Reading antibody substitutions against a DUF1330 protein

The target is a DUF1330 domain-containing protein from Alphaproteobacteria: MAAYVIVDSHIKNLEGMQEYIDKVGATLQPHGGQPIIAGTNIEIVEGDWNPNRVVVVQFPSMDAAKAWYNSPAYQEILPIRTANTDDKVILVEGL

The starting antibody Fv, numbered sequentially along each chain: VH: QVQLVQSGAEVKKPGSSVKVSCKASGYTFTTSRTHWVRQAPGQGLEWMGWIDAAKDKTQYNEKFKGRVTITADKSTSTAYMELSSLRSEDTAVYYCARMEEVEVYWGQGTTVTVSS VL: DIQMTQSPSSLSASVGDRVTITCKASQNIYDLFAWYQQKPGKAPKSLISSVKPSHSGVPSRFSGSGSGTDFTLTISSLQPEDFATYFCQQLLHTLWTFGQGTKVEIK

Here is the predicted structure of the unmutated complex.
């Protein structure tokens, strides 16, 4: 079953994110992570929620997504994202 | 409120140099880069380079490397751009710009006219 | 270098018209782009950024869309104060690059 990392992203310092932006793709590749959604072109159809910028990364499994998040390569750059964003991140298993 | 106030217009002869100042207020000067962008009459925007005053680092557009020097004075919250060996095609409005969070703020512009 | 190519270079329109301006990047920049408005004799003004859905003081008639290499600025109902030049910018690389500009003129 595929798994999804879903981010409601709120960037506080875009210039501070540069190293993360440059490196994050290379951290995803060994784990089969593929960005499939990124943007602010969001239509609220119904419900009382207010996403800002949505990013979705697809992985081949829940184990692959967790291995990526805990990988040394990702953990090295993670502090750059947390220092420069107010991101909300969830991991969701597919059907 | 972020504000960037630039020095006044300049008229220069070919072969000389110009130094434009950009004083920042309403934010912490050392938390972001100061960019310099120029616009020749009737033309688009051309990025020249930036300075990160906190890290004492610069990056220049290769087109201007060797002729442009970008510096900063942290005590006065002022960035400077000096362009040497001026020629007529350097006639332009020169802007400083800073990204605060995700929004870019611009100075009012400094007109530099190079004529013989 | 990431090249940003705008079209059209100029257009004529009437108040109330829907205006569309496009920008094409020479490589994938994901959703990392911005639009600026510039009036004669004035500095550029931030209009839309991909990383923030709206900017302070920007009317709702302005909207941006696109990802990858193709991006669009739309003005849903043109107003007299919207006659200006519009520029796109990529935000992927620290070397800022801009589109050539699109001048929107009164018909």
């Amino acid at each position: 079953m595929a798994a999804y990392v879903i981010v409601d992203s709120h960037i506080k310092n875009l210039e501070g994110m540069q190293e993360y932006i440059d490196k994050v793709g290379a951290t995803l590749q060994p784990h089969g992570g593929q960005p499939i959604i990124a943007g602010t072109n969001i239509e609220i159809v119904e419900g009382d929620w207010n996403p800002n910028r949505v990013v979705v990364v697809q992985f081949p499994s829940m184990d692959a997504a967790k291995a990526w998040y805990n990988s040394p390569a990702y953990q090295e750059i993670l502090p750059i994202r947390t220092a420069n964003t107010d991101d909300k991140v969830i991991l969701v298993e597919g059907l | 409120q972020v504000q960037l106030v630039q020095s006044g217009a300049e008229v220069k002869k070919p072969g000389s140099s110009v130094k434009v100042s950009c004083k920042a207020s309403g934010y912490t000067f050392t938390t972001s880069r100061t960019h310099w962008v120029r616009q020749a009459p009737g033309q688009g925007l051309e990025w020249m380079g930036w300075i990160d005053a906190a890290k004492d680092k610069t990056q220049y557009n290769e087109k201007f490397k060797g002729r442009v020097t970008i510096t900063a004075d942290k005590s006065t919250s002022t960035a400077y751009m000096e362009l040497s060996s001026l020629r007529s095609e350097d006639t332009a409005v020169y802007y400083c710009a800073r990204m605060e969070e995700v929004e870019v703020y611009w100075g009012q512009g400094t007109t530099v006219t190079v004529s013989s | 270098d990431i090249q940003m190519t705008q079209s059209p270079s100029s257009l004529s329109a009437s108040v109330g018209d829907r205006v569309t301006i496009t920008c094409k990047a020479s490589q994938n920049i994901y959703d990392l782009f911005a639009w600026y408005q510039q009036k004669p004799g004035k500095a550029p003004k931030s209009l839309i950024s991909s990383v923030k859905p709206s900017h302070s003081g920007v009317p709702s008639r302005f909207s941006g869309s696109g990802s990858g290499t193709d991006f669009t600025l739309t003005i849903s109902s043109l107003q007299p104060e919207d006659f200006a030049t519009y520029f796109c910018q990529q935000l992927l690389h620290t070397l800022w690059t801009f589109g050539q500009g699109t001048k929107v003129e009164i018909k």

Every structure and outcome here is computed, and none has been measured in an experiment.

With the starting design as the template, what happens when light-chain D31E/L91Y enlarges side chains in CDR-L1 and CDR-L3?

Prediction: The variant ranks worse. E31 keeps the salt bridge to target R53 and the contact with A38, but lets go of G39. Y91 still meets target L14 and adds a backbone hydrogen bond to Q18, while light-chain L92 and T94 lose their hold on Q18. The extra bulk may displace the loop, though either substitution could be responsible.

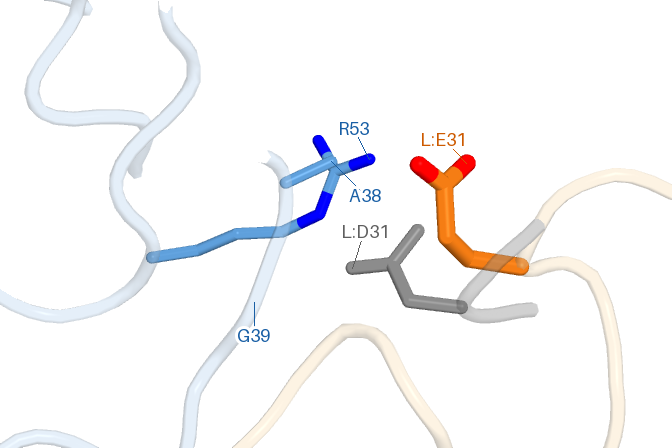
Light-chain D31E beside target A38, G39 and R53, with the old side chain gray, the new one orange and the target's residues blue. In every panel, a dashed line is a polar contact in that particular model; a bond that most other predictions lack is treated as absent in the text.

How does light-chain P53S/L92S fare, placing serines in CDR-L2 and CDR-L3?

Prediction: It ranks about the same, so the template stays. Where proline had no steady contact, S53 touches target T40 and hydrogen-bonds to N52. S92 gives up leucine's backbone hydrogen bond to target Q18, although light-chain L91 and heavy-chain R33 now bond to that residue. The gains and losses may cancel.

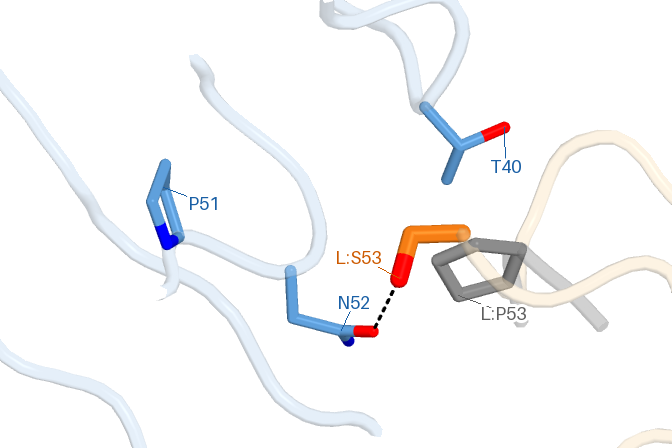
Light-chain P53S with target T40, P51 and N52.

What about light-chain H93S/T94S, which shrinks neighbors in CDR-L3?

Prediction: The modelled interface improves, and this variant becomes the template. Locally little changes: position 93 still grazes target Q18 and position 94 still rests against it. The gains lie elsewhere on the light chain, where Y30 meets target P35, D31 hydrogen-bonds to the backbone of G39, and V51 reaches R53. Smaller side chains may let the chain settle closer, but neither serine can be credited alone.

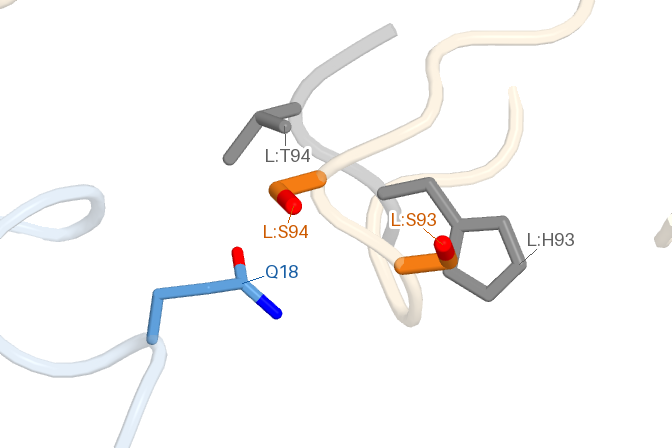
Light-chain H93S and T94S with target Q18.

What does heavy-chain S32H do by bringing a ring into CDR-H1?

Prediction: This one ranks worse. Serine and histidine both only brush target E15, so the larger side chain gains no partner. The contacts do not explain the decline.

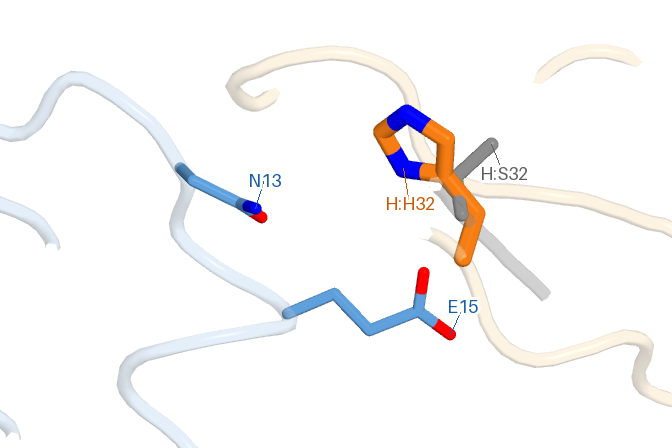
Heavy-chain S32H near target N13 and E15.

How does the design respond to heavy-chain T31V/E101S, which removes a hydroxyl from CDR-H1 and a charge from CDR-H3?

Prediction: The modelled interface deteriorates. V31 loses threonine's faint touch on target N13. S101 preserves the backbone-to-backbone hydrogen bond with target L14, but trades packing against K12 for a hydrogen bond to its backbone. Elsewhere, heavy-chain K55 gains a salt bridge to target E19 and light-chain P53 leaves N52. Glutamate may suit the nearby lysine better, though the pairing obscures the cause.

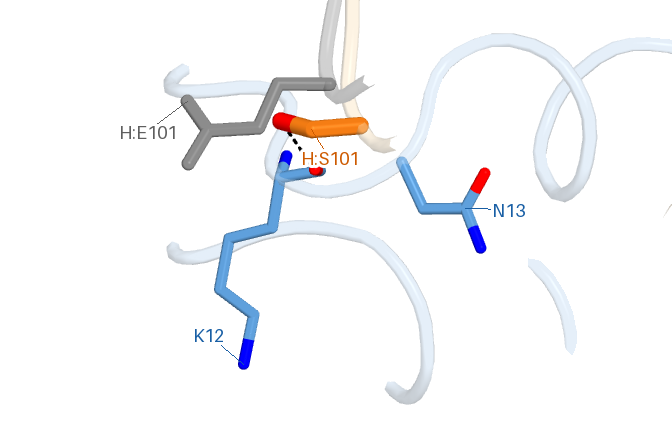
Heavy-chain E101S beside target K12 and N13.

Where does heavy-chain R33K land, exchanging one positive side chain for another in CDR-H1?

Prediction: It ranks worse than the template. Lysine, like arginine, lies against target E15 and makes a backbone hydrogen bond to it, so the contacts reveal no cause. Arginine's broad, flat tip may fit this spot better; charge alone is apparently not enough.

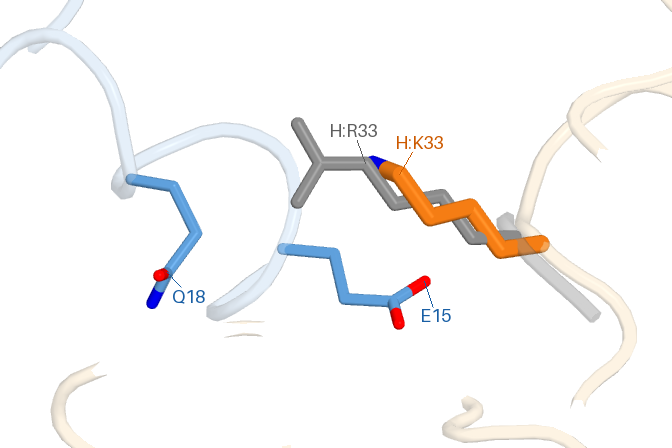
Heavy-chain R33K with target E15 and Q18.

What comes of light-chain S50D/L92M, with an acid in CDR-L2 and a flexible hydrophobic side chain in CDR-L3?

Prediction: The ranking is essentially unchanged, and the template stands. Position 50 keeps its backbone hydrogen bond to target T40, and position 92 keeps its own to Q18. Such bonds can survive a change of side chain, and neither newcomer adds a contact. Light-chain V51 slips away from target R53 without evident cost.

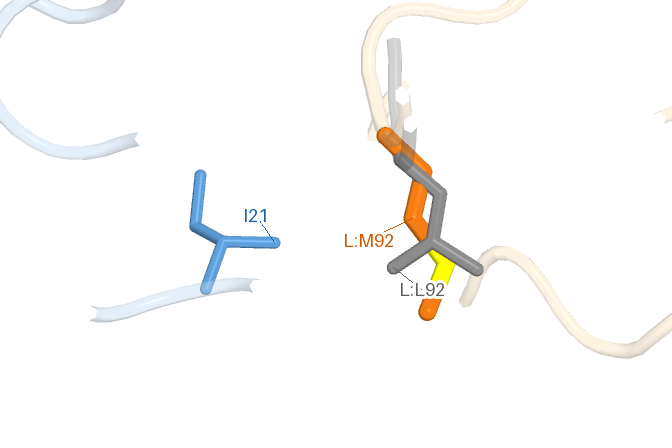
Light-chain L92M near target I21.

And light-chain L92Y, which puts an aromatic ring at that CDR-L3 position?

Prediction: The variant ranks better and takes over as the template. Y92 retains the backbone hydrogen bond to target Q18 and now also lies against I21, on the same helical stretch. The ring probably covers hydrophobic surface that leucine, serine and methionine do not steadily reach. As a lone substitution, it can take the credit.

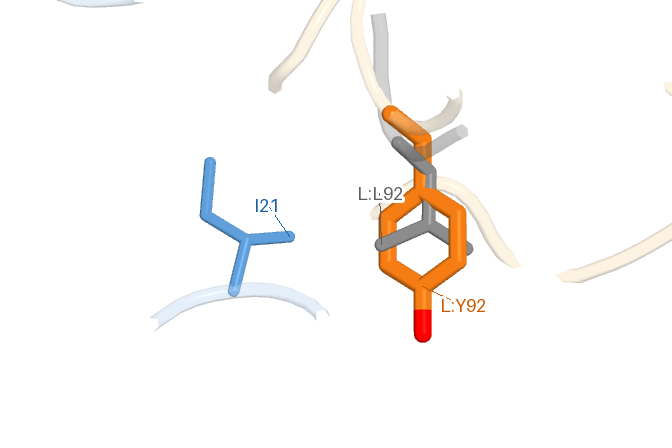
Light-chain L92Y beside target I21.

What follows from light-chain Y30F/F33Y, which removes a hydroxyl from one CDR-L1 ring and adds it to another?

Prediction: The modelled interface improves, and both substitutions join the template. F30 extends its packing from target P35 to A38 and makes a backbone hydrogen bond to R53. Y33 just reaches target T40, where phenylalanine had no steady contact. Between them, light-chain L32 settles against target R53, while D31 exchanges its R53 salt bridge and G39 hydrogen bond for bonds to the side chain and backbone of T40. Heavy-chain E101 stops packing against target K12. A plain ring plausibly suits the nonpolar proline and alanine, but the gain belongs to the pair.

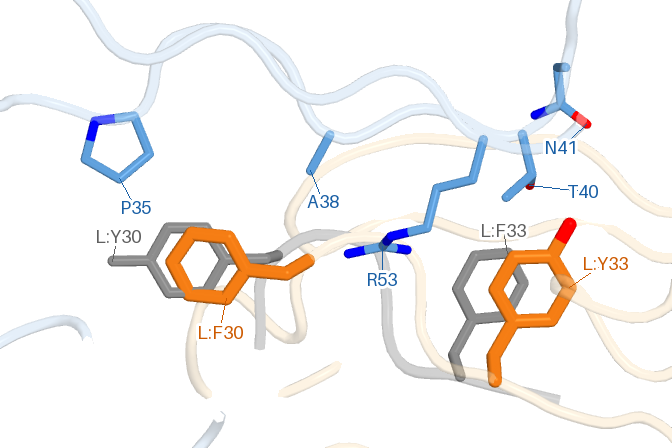
Light-chain Y30F and F33Y with target P35, A38, T40, N41 and R53.

How do large aromatics in CDR-H1 and CDR-L2 perform, in heavy-chain R33W with light-chain P53F?

Prediction: This variant ranks far worse. W33 keeps arginine's contacts with target E15 and adds Q18. F53 lies against target N50 and N52, where proline only skimmed N52. Wider contact is therefore no guarantee of a better design. These partners are all polar and may be poorly served by greasy rings, and the positive charge beside E15 is gone, though the blame cannot be divided.

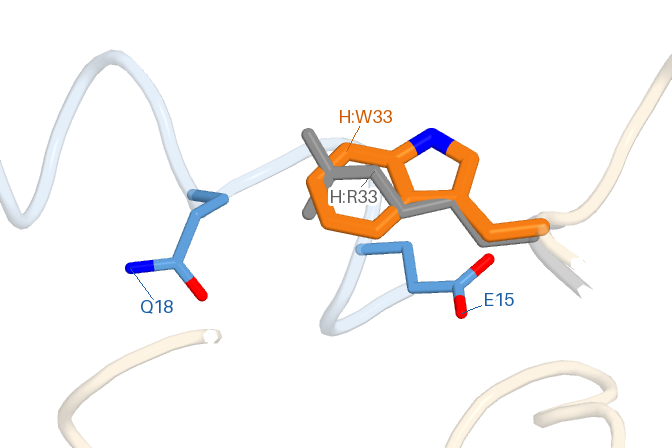
Heavy-chain R33W with target E15 and Q18.

What is the effect of light-chain F30Q/S94G, making a CDR-L1 position polar and stripping a side chain from CDR-L3?

Prediction: The result ranks worse. Q30 holds on to target A38 and the backbone hydrogen bond with R53, but loses P35. G94 replaces packing against target Q18 with a backbone hydrogen bond. Aromatic rings stack well on proline, so losing that pairing is a plausible cost; glycine may also loosen its loop.

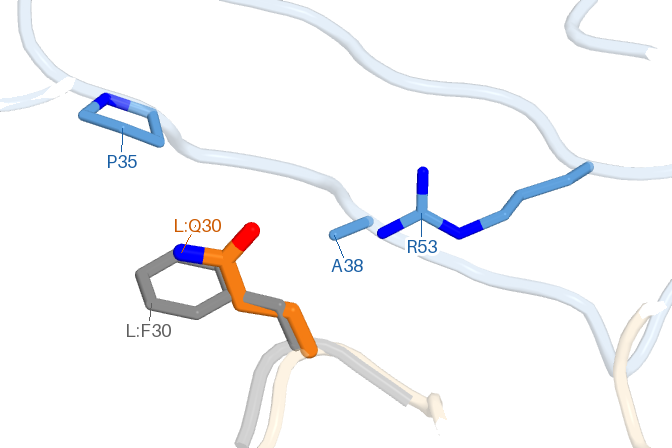
Light-chain F30Q with target P35, A38 and R53.

What happens when heavy-chain M99K introduces a positive charge into CDR-H3?

Prediction: The modelled interface deteriorates sharply. Methionine lies against both target L14 and E15. Lysine forms a salt bridge with E15 but abandons L14, and heavy-chain H35 loses its hydrogen bond to E15. The new charge pair apparently cannot repay the loss of hydrophobic packing and of an established polar bond.

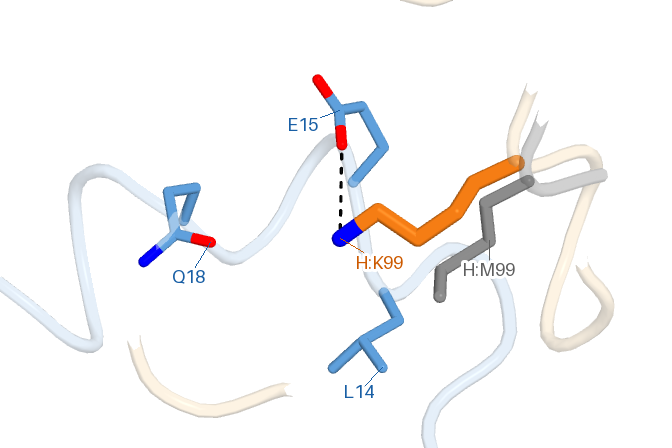
Heavy-chain M99K among target L14, E15 and Q18.

How does light-chain L32F/L91M compare, swapping hydrophobic side chains in CDR-L1 and CDR-L3?

Prediction: It ranks about level with the template, which is retained. M91 touches target L14 as leucine does, while F32 leaves R53 for L14 and I21. Light-chain D31 regains its salt bridge to target R53 but loses its bond to the T40 backbone, and light-chain F30 releases A38 and R53. This looks like an alternative fit with no net advantage.

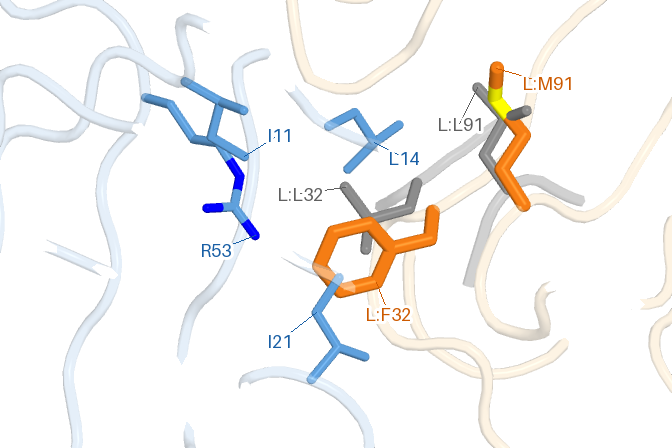
Light-chain L32F and L91M with target I11, L14, I21 and R53.

What does light-chain Y33I/S94I bring, with branched isoleucines in CDR-L1 and CDR-L3?

Prediction: The ranking is far worse. I33 loses tyrosine's slight contact with target T40. I94 stays against target Q18 and adds a backbone hydrogen bond, and heavy-chain R33 gains a salt bridge to E15, but light-chain V51 loses its backbone hydrogen bond to N52. These shifts hardly explain so large a drop. The ring at 33 may support its loop, or isoleucine may be too bulky at 94.

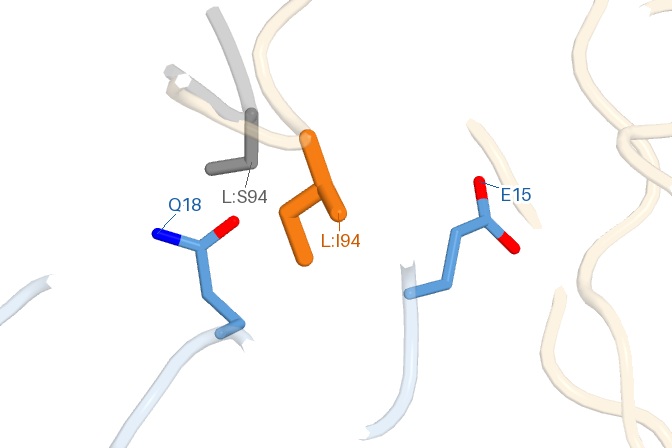
Light-chain S94I near target E15 and Q18.

What about light-chain W96N, replacing a large CDR-L3 ring with a small amide?

Prediction: The variant ranks worse. Tryptophan only grazes target E15, and asparagine makes no steady contact. Since this position commonly lies where the antibody's chains meet, the ring may matter more for bracing the binding loops than for touching the target.

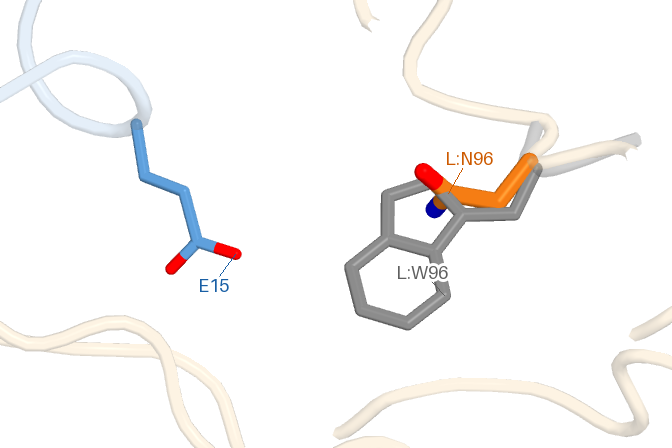
Light-chain W96N near target E15.

The best design carries light-chain Y30F/F33Y/L92Y/H93S/T94S and an unchanged heavy chain. It ranks far better than the start, with a confidently predicted interface.

Its sequence is: VH: QVQLVQSGAEVKKPGSSVKVSCKASGYTFTTSRTHWVRQAPGQGLEWMGWIDAAKDKTQYNEKFKGRVTITADKSTSTAYMELSSLRSEDTAVYYCARMEEVEVYWGQGTTVTVSS VL: DIQMTQSPSSLSASVGDRVTITCKASQNIFDLYAWYQQKPGKAPKSLISSVKPSHSGVPSRFSGSGSGTDFTLTISSLQPEDFATYFCQQLYSSLWTFGQGTKVEIK

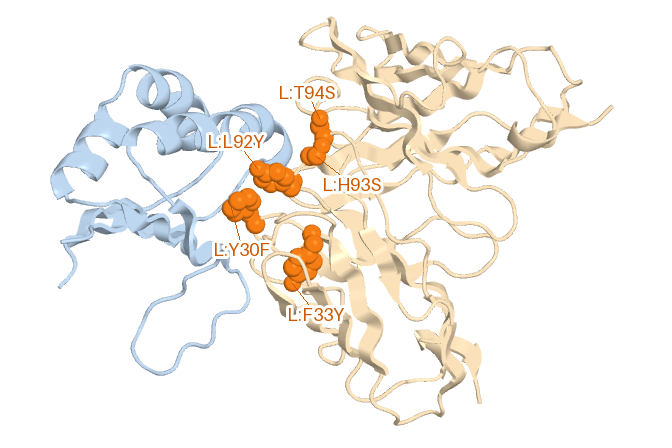
The whole final complex, with the target pale blue, the binder pale orange and the side chains that differ from the start as orange spheres.

Around target L14 and E15, the predictions favor hydrophobic packing with polar bonds alongside. Heavy-chain M99 and light-chain L91 cover L14, and heavy-chain E101 bonds to its backbone. Heavy-chain H35 hydrogen-bonds to E15, with arginine preferred beside it at heavy-chain 33. Farther along the helical stretch, they favor tyrosine at light-chain 92 to reach target I21, and small serines at 93 and 94 by Q18.

On the neighboring strands and loops, they favor phenylalanine at light-chain 30, over target P35 and A38, together with tyrosine at 33. The short aspartate at light-chain 31 bonds to target T40, and light-chain L32 rests against R53. Heavy-chain V102 and light-chain V51 supply small hydrophobic contacts to target I11.

The predictions argue against a lysine at heavy-chain 99, replacing heavy-chain S32 with histidine, or giving up light-chain W96. Less certainly, because the substitutions come in pairs, they discourage bulky rings facing the polar residues around target E15 and N52, and a polar side chain over P35. A new salt bridge or hydrogen bond is worth judging by what it displaces.